# Tuning a minibinder against ribonuclease H

The target is ribonuclease H from Nitrososphaerota: MKALKIFFDGSSHGNPGPSGIGIIILDELGRILVKFSKFIGFGTNNEAEYHALIEALRRAIHLNAEKIELYSDSELVVKQVKGVYSVKDEKLKRLHLKCVELLKNFKEFEIKYIPRELNVEADRLANDAIAKYLKKIEK

The starting binder has 75 residues: MTKEERLAEVEAMMRELYDAWEIYSAEFSKLDDEAIKRGKKSAEYIRVKRIVEELSDEQMVLFIEKVSLKKKLAQ

Here is the predicted structure of the unmutated complex.
Amino acid sequence: MKALKIFFDGSSHGNPGPSGIGIIILDELGRILVKFSKFIGFGTNNEAEYHALIEALRRAIHLNAEKIELYSDSELVVKQVKGVYSVKDEKLKRLHLKCVELLKNFKEFEIKYIPRELNVEADRLANDAIAKYLKKIEK
Amino acid sequence: MTKEERLAEVEAMMRELYDAWEIYSAEFSKLDDEAIKRGKKSAEYIRVKRIVEELSDEQMVLFIEKVSLKKKLAQ
């Protein structure tokens, strides 16, 4: 069974503010298959986290993964994806629903909370995307 | 105009731009879903994507000014 480990993070510099996503996908041996970042416009931290998850799932589908392990430093996203917390915000409901639909493409998935200190590379990628966009506009 | 007055003006403009950006971003999300299902991007997809990008650019320009004004006022 092809299995991937996926670290994702969304960052927003304000609430709402300029937002970016960072994604790292590893194979079973811990080798990096994907290292991706993108500026995603303006939004909240929770919206950015969900956008990061959506992009990570799309990429895992293109890699033909059957099993995925998702790692997030957002307790809210982890618990909402697990179905432990309800999703009340209408924008987050739409993003959450998209994640649920994408997750149906895998035979198995797990989502796990990790402390921020263990998600540093995904965080750095998200913030780098914002910084690059800032430099583009400042020129 | 004082720095305080300009900051208030910038924040008001940013709220207006964010409201517009939200509307077009929701529309773009639907167009993006359609593009994935069909395997092609419509003319409307391209047009709305550009609007979202322009609104994002405008918001970033004002965000840069907001940060600068806040730093000057904190001195």

The site spans strands, loops and helices of the target. The binder's first helix lies along the target's P16, G41 and F42 and meets its positively charged R58, K91 and K98. The second helix covers a largely hydrophobic surface formed by the target's P18, F39, F42, Y133, L134 and I137.

All structures and binding changes here are computed, not measured. Each trial makes one substitution in the parent sequence, the best design so far.

## 1. I64K

Scored I64K. Predicted verdict: a loss. The binder's I64, on the second helix, rests against the target's L134, I137 and E138. Lysine could in principle pair with E138, but it brings a charge next to two hydrophobic residues. The variant has no reliable pose, so the cause is uncertain.

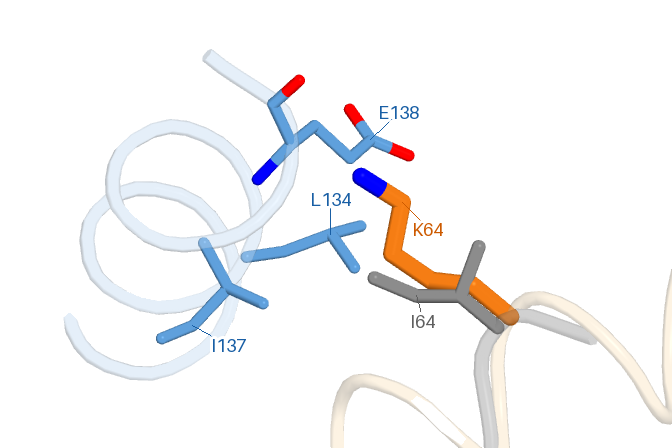
I64K laid onto the parent's pose, with the old side chain in gray, the new one in orange and the target's L134, I137 and E138 in blue. Throughout, dashed lines are the polar contacts of just the one model drawn; the text counts only contacts that most of the models share.

## 2. I64L

If the binder takes on I64L, its predicted engagement with the target is impaired. Leucine is as hydrophobic as isoleucine but branches farther from the backbone. Shape may therefore matter against the target's L134 and I137, though this pose is also too uncertain to tell.

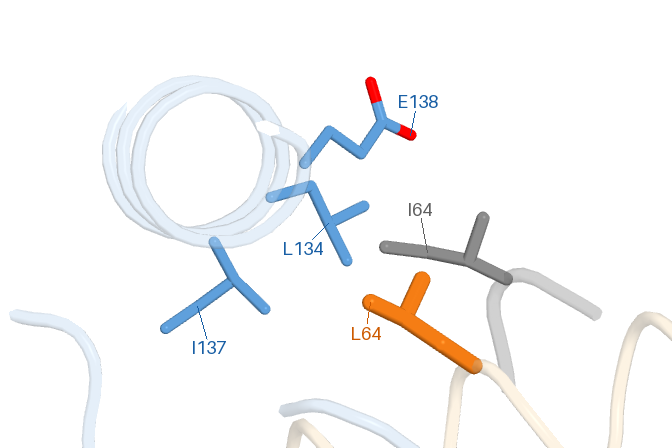
I64L beside the target's L134, I137 and E138.

## 3. W21Y

Grafting W21Y onto the parent sequence greatly improves its predicted grip. On the first helix, tryptophan lies against the target's G41 and F42. Tyrosine keeps that packing and adds a hydrogen bond to the F42 backbone, a plausible source of the gain. Elsewhere, binder D33 gains a salt bridge to target R94, while binder E22 and I36 lose some packing. W21Y is carried forward.

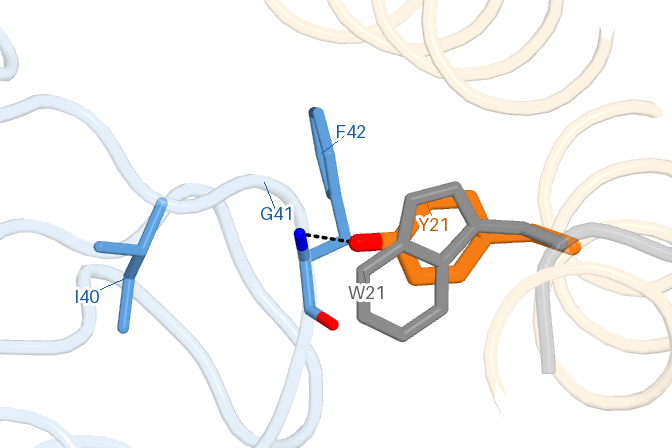
W21Y beside the target's I40, G41 and F42.

## 4. F63I

F63I is predicted to impair binding severely. The binder's F63, on the second helix, sits against the target's P18, and flat aromatic rings often stack well on proline. Isoleucine offers no such face, which may explain the loss, but the variant cannot be placed with confidence.

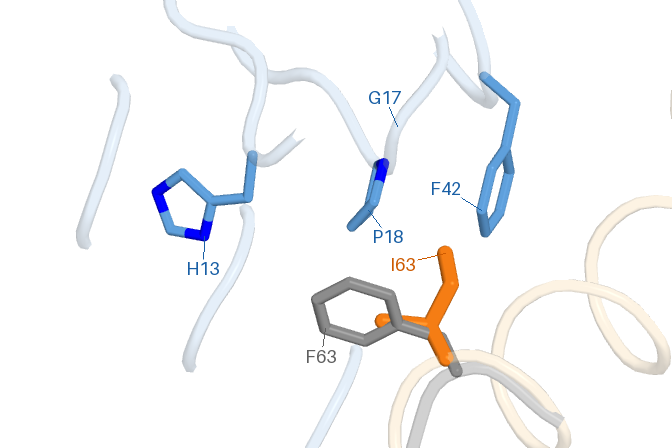
F63I laid onto the parent's pose, beside the target's H13, G17, P18 and F42.

## 5. Q59Y

Scored Q59Y. Predicted verdict: a large loss. Glutamine on the second helix leans against the target's F42. A rigid tyrosine ring may be too bulky for that space, although no dependable pose emerges to confirm it.

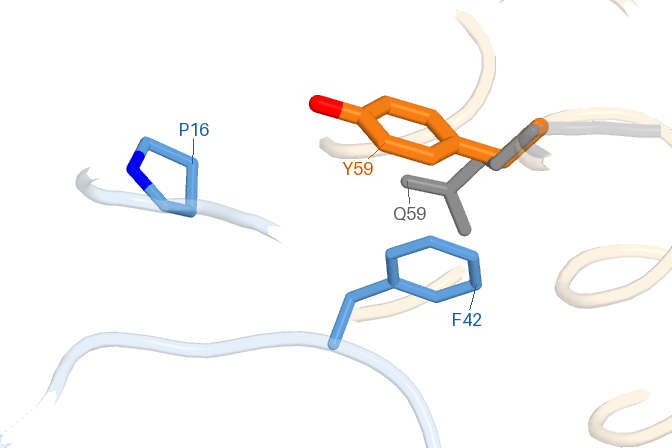
Q59Y beside the target's P16 and F42.

## 6. K30N

With K30N, the binder's predicted engagement is about the same. The lysine, on the first helix, only grazes the target's R94, and asparagine makes no lasting contact. Binder D33 also loses its salt bridge to R94, at little apparent cost. The parent sequence keeps K30.

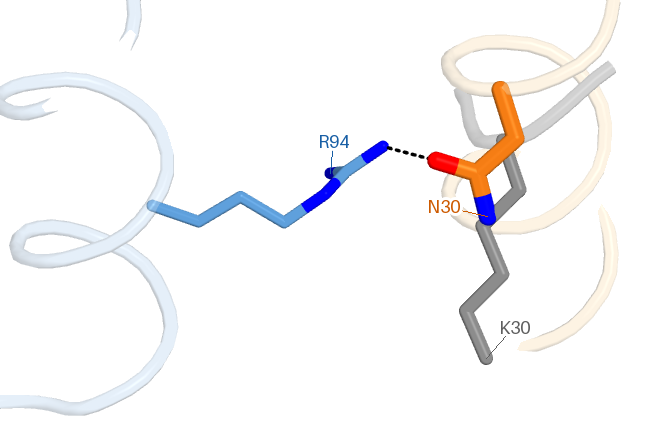
K30N near the target's R94.

## 7. Y21F

Grafting Y21F onto the parent sequence loosens its predicted grip. Phenylalanine still lies against the target's G41 and F42, but without a hydroxyl it cannot bond to the F42 backbone. That supports a role for the bond, though other contacts shift too: binder S29 and D33 let go of target R94, and binder E22 nears the like-charged target E47.

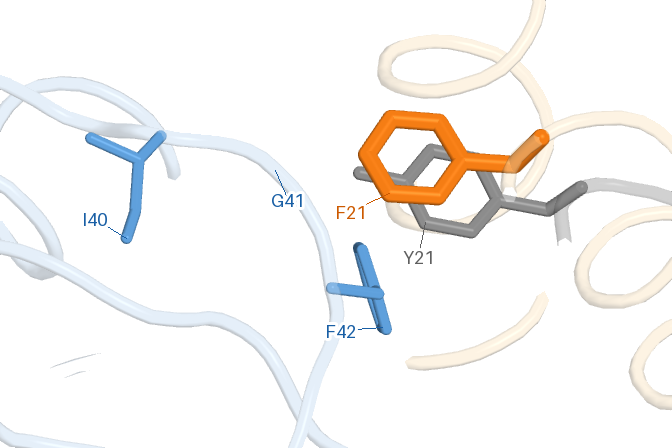
Y21F beside the target's I40, G41 and F42.

## 8. V61M

V61M is expected to impair binding. Valine on the second helix just brushes the target's I137, whereas the longer methionine settles against it. Meanwhile, binder S29 and D33 lose target R94, and other polar contacts form. These mixed changes offer no clear explanation, but added packing alone does not ensure a better prediction.

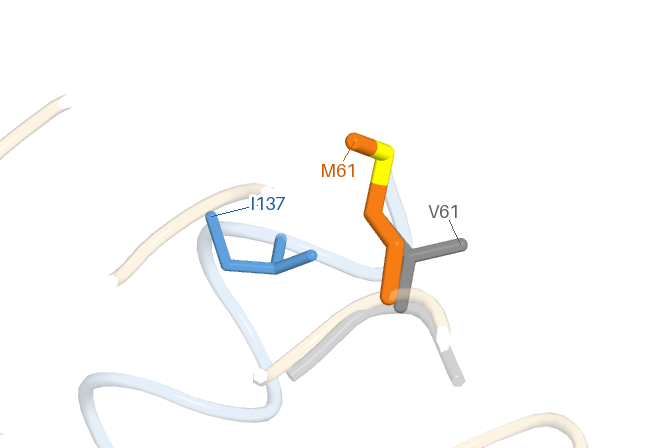
V61M beside the target's I137.

## 9. I36R

Scored I36R. Predicted verdict: a gain. In the parent sequence, this first-helix isoleucine hardly reaches the target's R58. Arginine lies against it, despite bringing two positive charges close together. The longer side chain's packing may outweigh the repulsion. I36R joins the parent sequence.

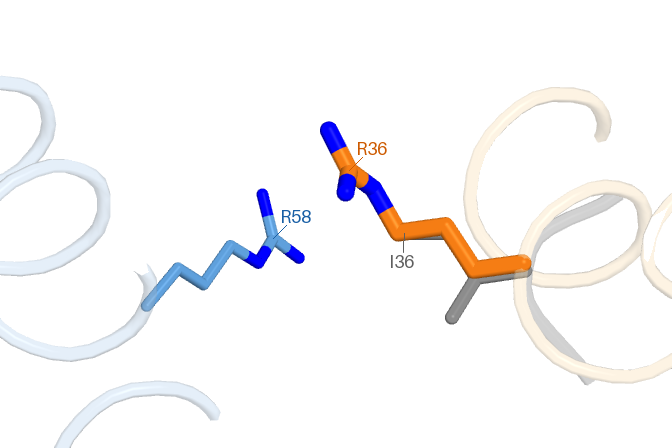
I36R beside the target's R58.

## 10. D33G

If the binder takes on D33G, its predicted engagement is badly impaired. The first-helix aspartate forms a salt bridge with the target's K98, and glycine keeps no stable contact. Glycine also tends to destabilize helices, so both lost charge pairing and a looser backbone could contribute.

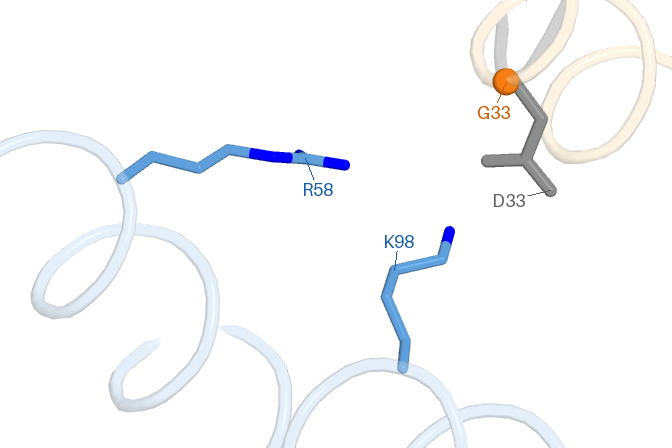
D33G near the target's R58 and K98.

## 11. E22D

Grafting E22D onto the parent sequence leaves its predicted grip essentially unchanged. Aspartate is shorter than glutamate, yet still reaches from the first helix to form the salt bridge with the target's K91. Binder Y18 loses contact with target G43, but either acid appears to serve. E22 stays.

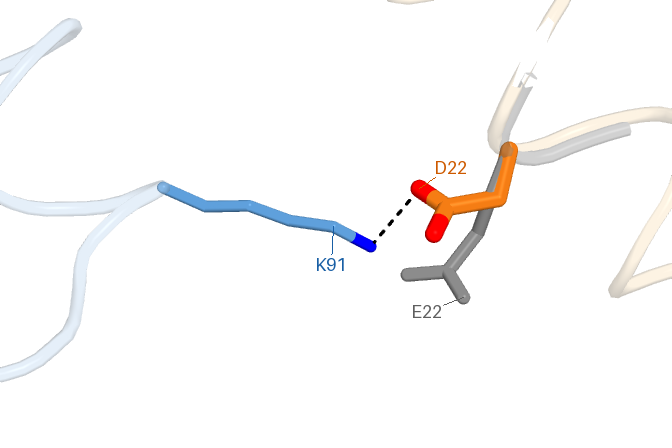
E22D beside the target's K91.

## 12. R36F

R36F is predicted to improve binding. Where arginine meets only the target's R58, phenylalanine nestles among R58, I61, H62 and L102. It also removes the like-charge pairing, and binder D32 and D33 gain salt bridges to R58. Broader packing and better charge matching both plausibly help. F36 is carried forward.

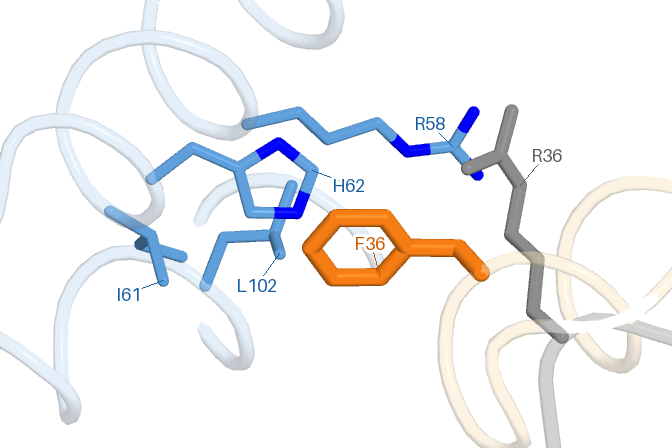
R36F beside the target's R58, I61, H62 and L102.

## 13. Q59Y

Scored Q59Y, now with F36 in place. Predicted verdict: a large loss. Tyrosine touches the target's F42 as glutamine does, but its surroundings rearrange. Binder S56 and M60 gain contact with F42, while binder Y18 loses target F42 and K91, and binder Y21 loses target G41. The ring seems to crowd the first helix out of its contacts.

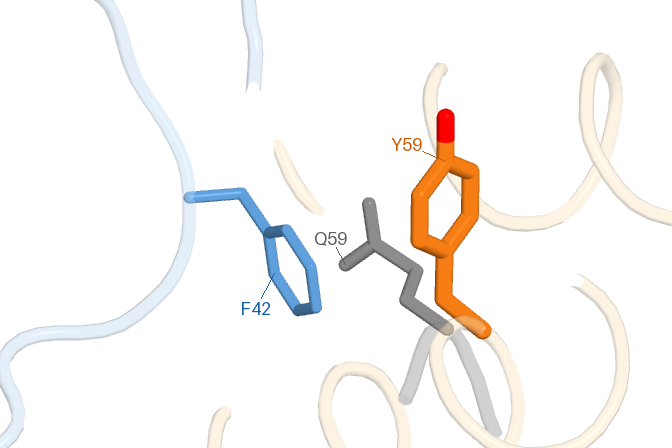
Q59Y beside the target's F42.

## 14. K30W

With K30W, predicted engagement is more or less preserved. Neither lysine nor tryptophan holds a consistent contact with the target, so the large ring apparently finds nothing useful to cover. The substitution is not kept.

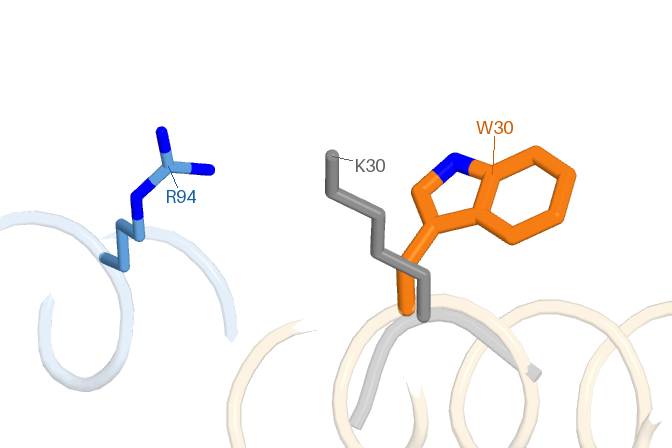
K30W near the target's R94.

## 15. Y18S

Grafting Y18S onto the parent sequence weakens its predicted hold. This first-helix tyrosine covers the target's P16 and F42 and hydrogen-bonds to its K91. Serine retains a hydroxyl but seems too short to do either job. Binder Y21 also loses target G41, and new contacts from binder M60 and F63 to F42 do not appear to compensate.

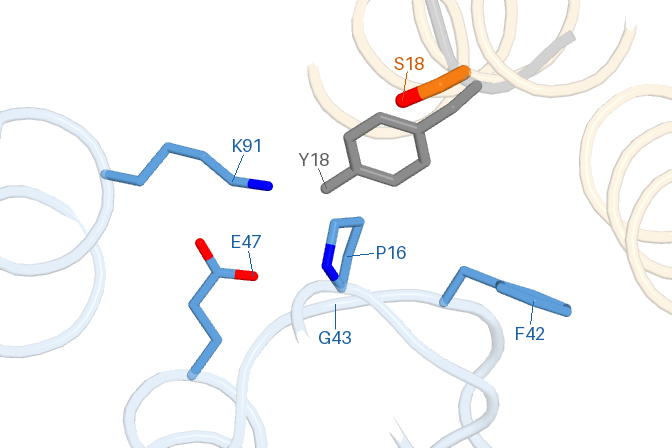
Y18S near the target's P16, F42, G43, E47 and K91.

## 16. Y21F

Y21F, this time alongside F36, is expected to impair binding. As in trial 7, the ring stays against the target's G41 and F42 while the bond to the F42 backbone disappears. A backbone hydrogen bond between binder D57 and target Y133 is again lost too. The same result in two backgrounds strengthens the case for the hydroxyl.

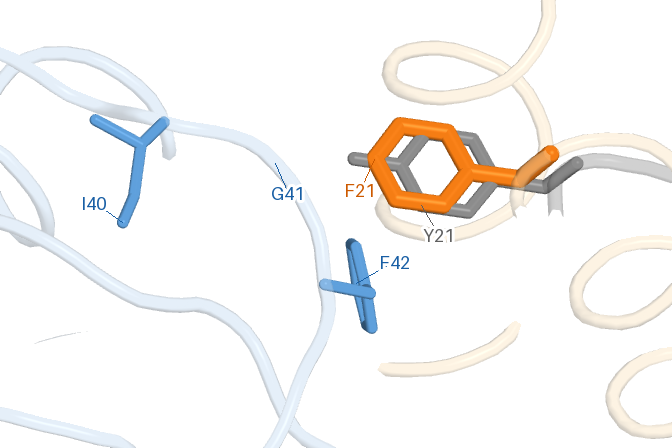
Y21F beside the target's I40, G41 and F42.

## 17. K30N

Scored K30N in the current parent sequence. Predicted verdict: neutral. Lysine has no regular partner here, and asparagine only skims the target's K98. Position 30 appears to lie at the edge of the interface, and K30 remains.

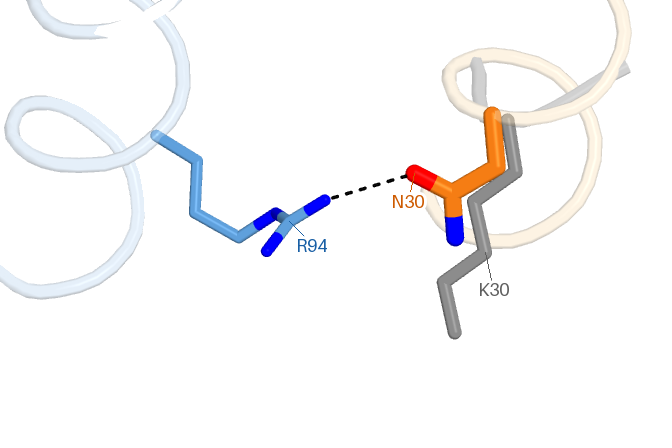
K30N near the target's R94.

## 18. F63R

If the binder takes on F63R, its predicted engagement falls sharply. Arginine keeps contact with the target's P18 and adds a hydrogen bond to the backbone of its H13. However, binder M60 loses target F39, and binder I64 loses target I137 and E138. The new bond seems a poor trade for the aromatic ring and the packing nearby.

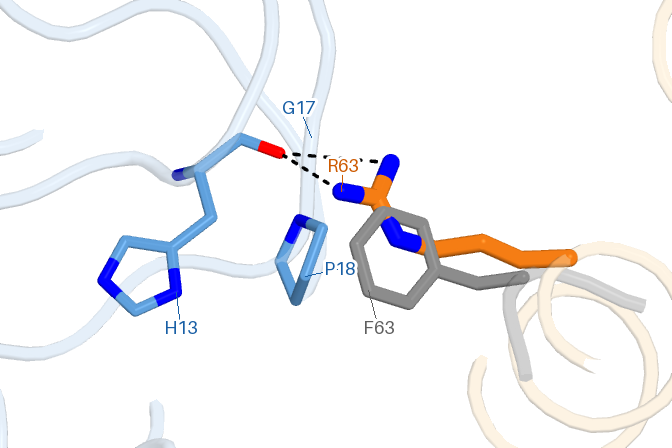
F63R beside the target's H13, G17 and P18.

## What the target wants

The best design comes from trial 12 and differs from the start by W21Y and I36F: MTKEERLAEVEAMMRELYDAYEIYSAEFSKLDDEAFKRGKKSAEYIRVKRIVEELSDEQMVLFIEKVSLKKKLAQ

Its predicted binding is far better than the starting binder's, and its interface is modelled with confidence.

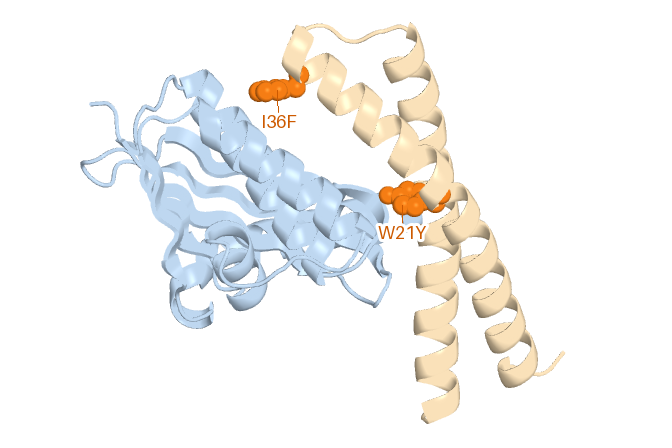
The final complex, with the target in pale blue, the binder in pale orange and the side chains changed from the start as orange spheres.

On the binder's first helix, the predictions favor three aromatic residues. Y18 covers the target's P16 and F42 and bonds to K91. Y21 combines packing with a hydrogen bond to the target's F42 backbone. F36 fits among the target's R58, I61, H62 and L102. Between them, acidic side chains suit the target's positive charges: either glutamate or aspartate at 22 for K91, and D32 and D33 for R58, with D33 also touching K98. Position 30 tolerates every replacement tried.

On the second helix, the predictions favor keeping the flexible Q59 beside the target's F42, the F63 ring against its P18, and I64 against its L134 and I137. Binder M60 spans the target's P18, F39, Y133, L134 and I137, and binder D57 bonds to Y133, though neither is substituted here.

The predictions argue against shrinking Y18, removing the Y21 hydroxyl, placing glycine at 33, adding bulk at 59 or 61, and replacing F63 or I64, even with another hydrophobic residue of the kind tried here.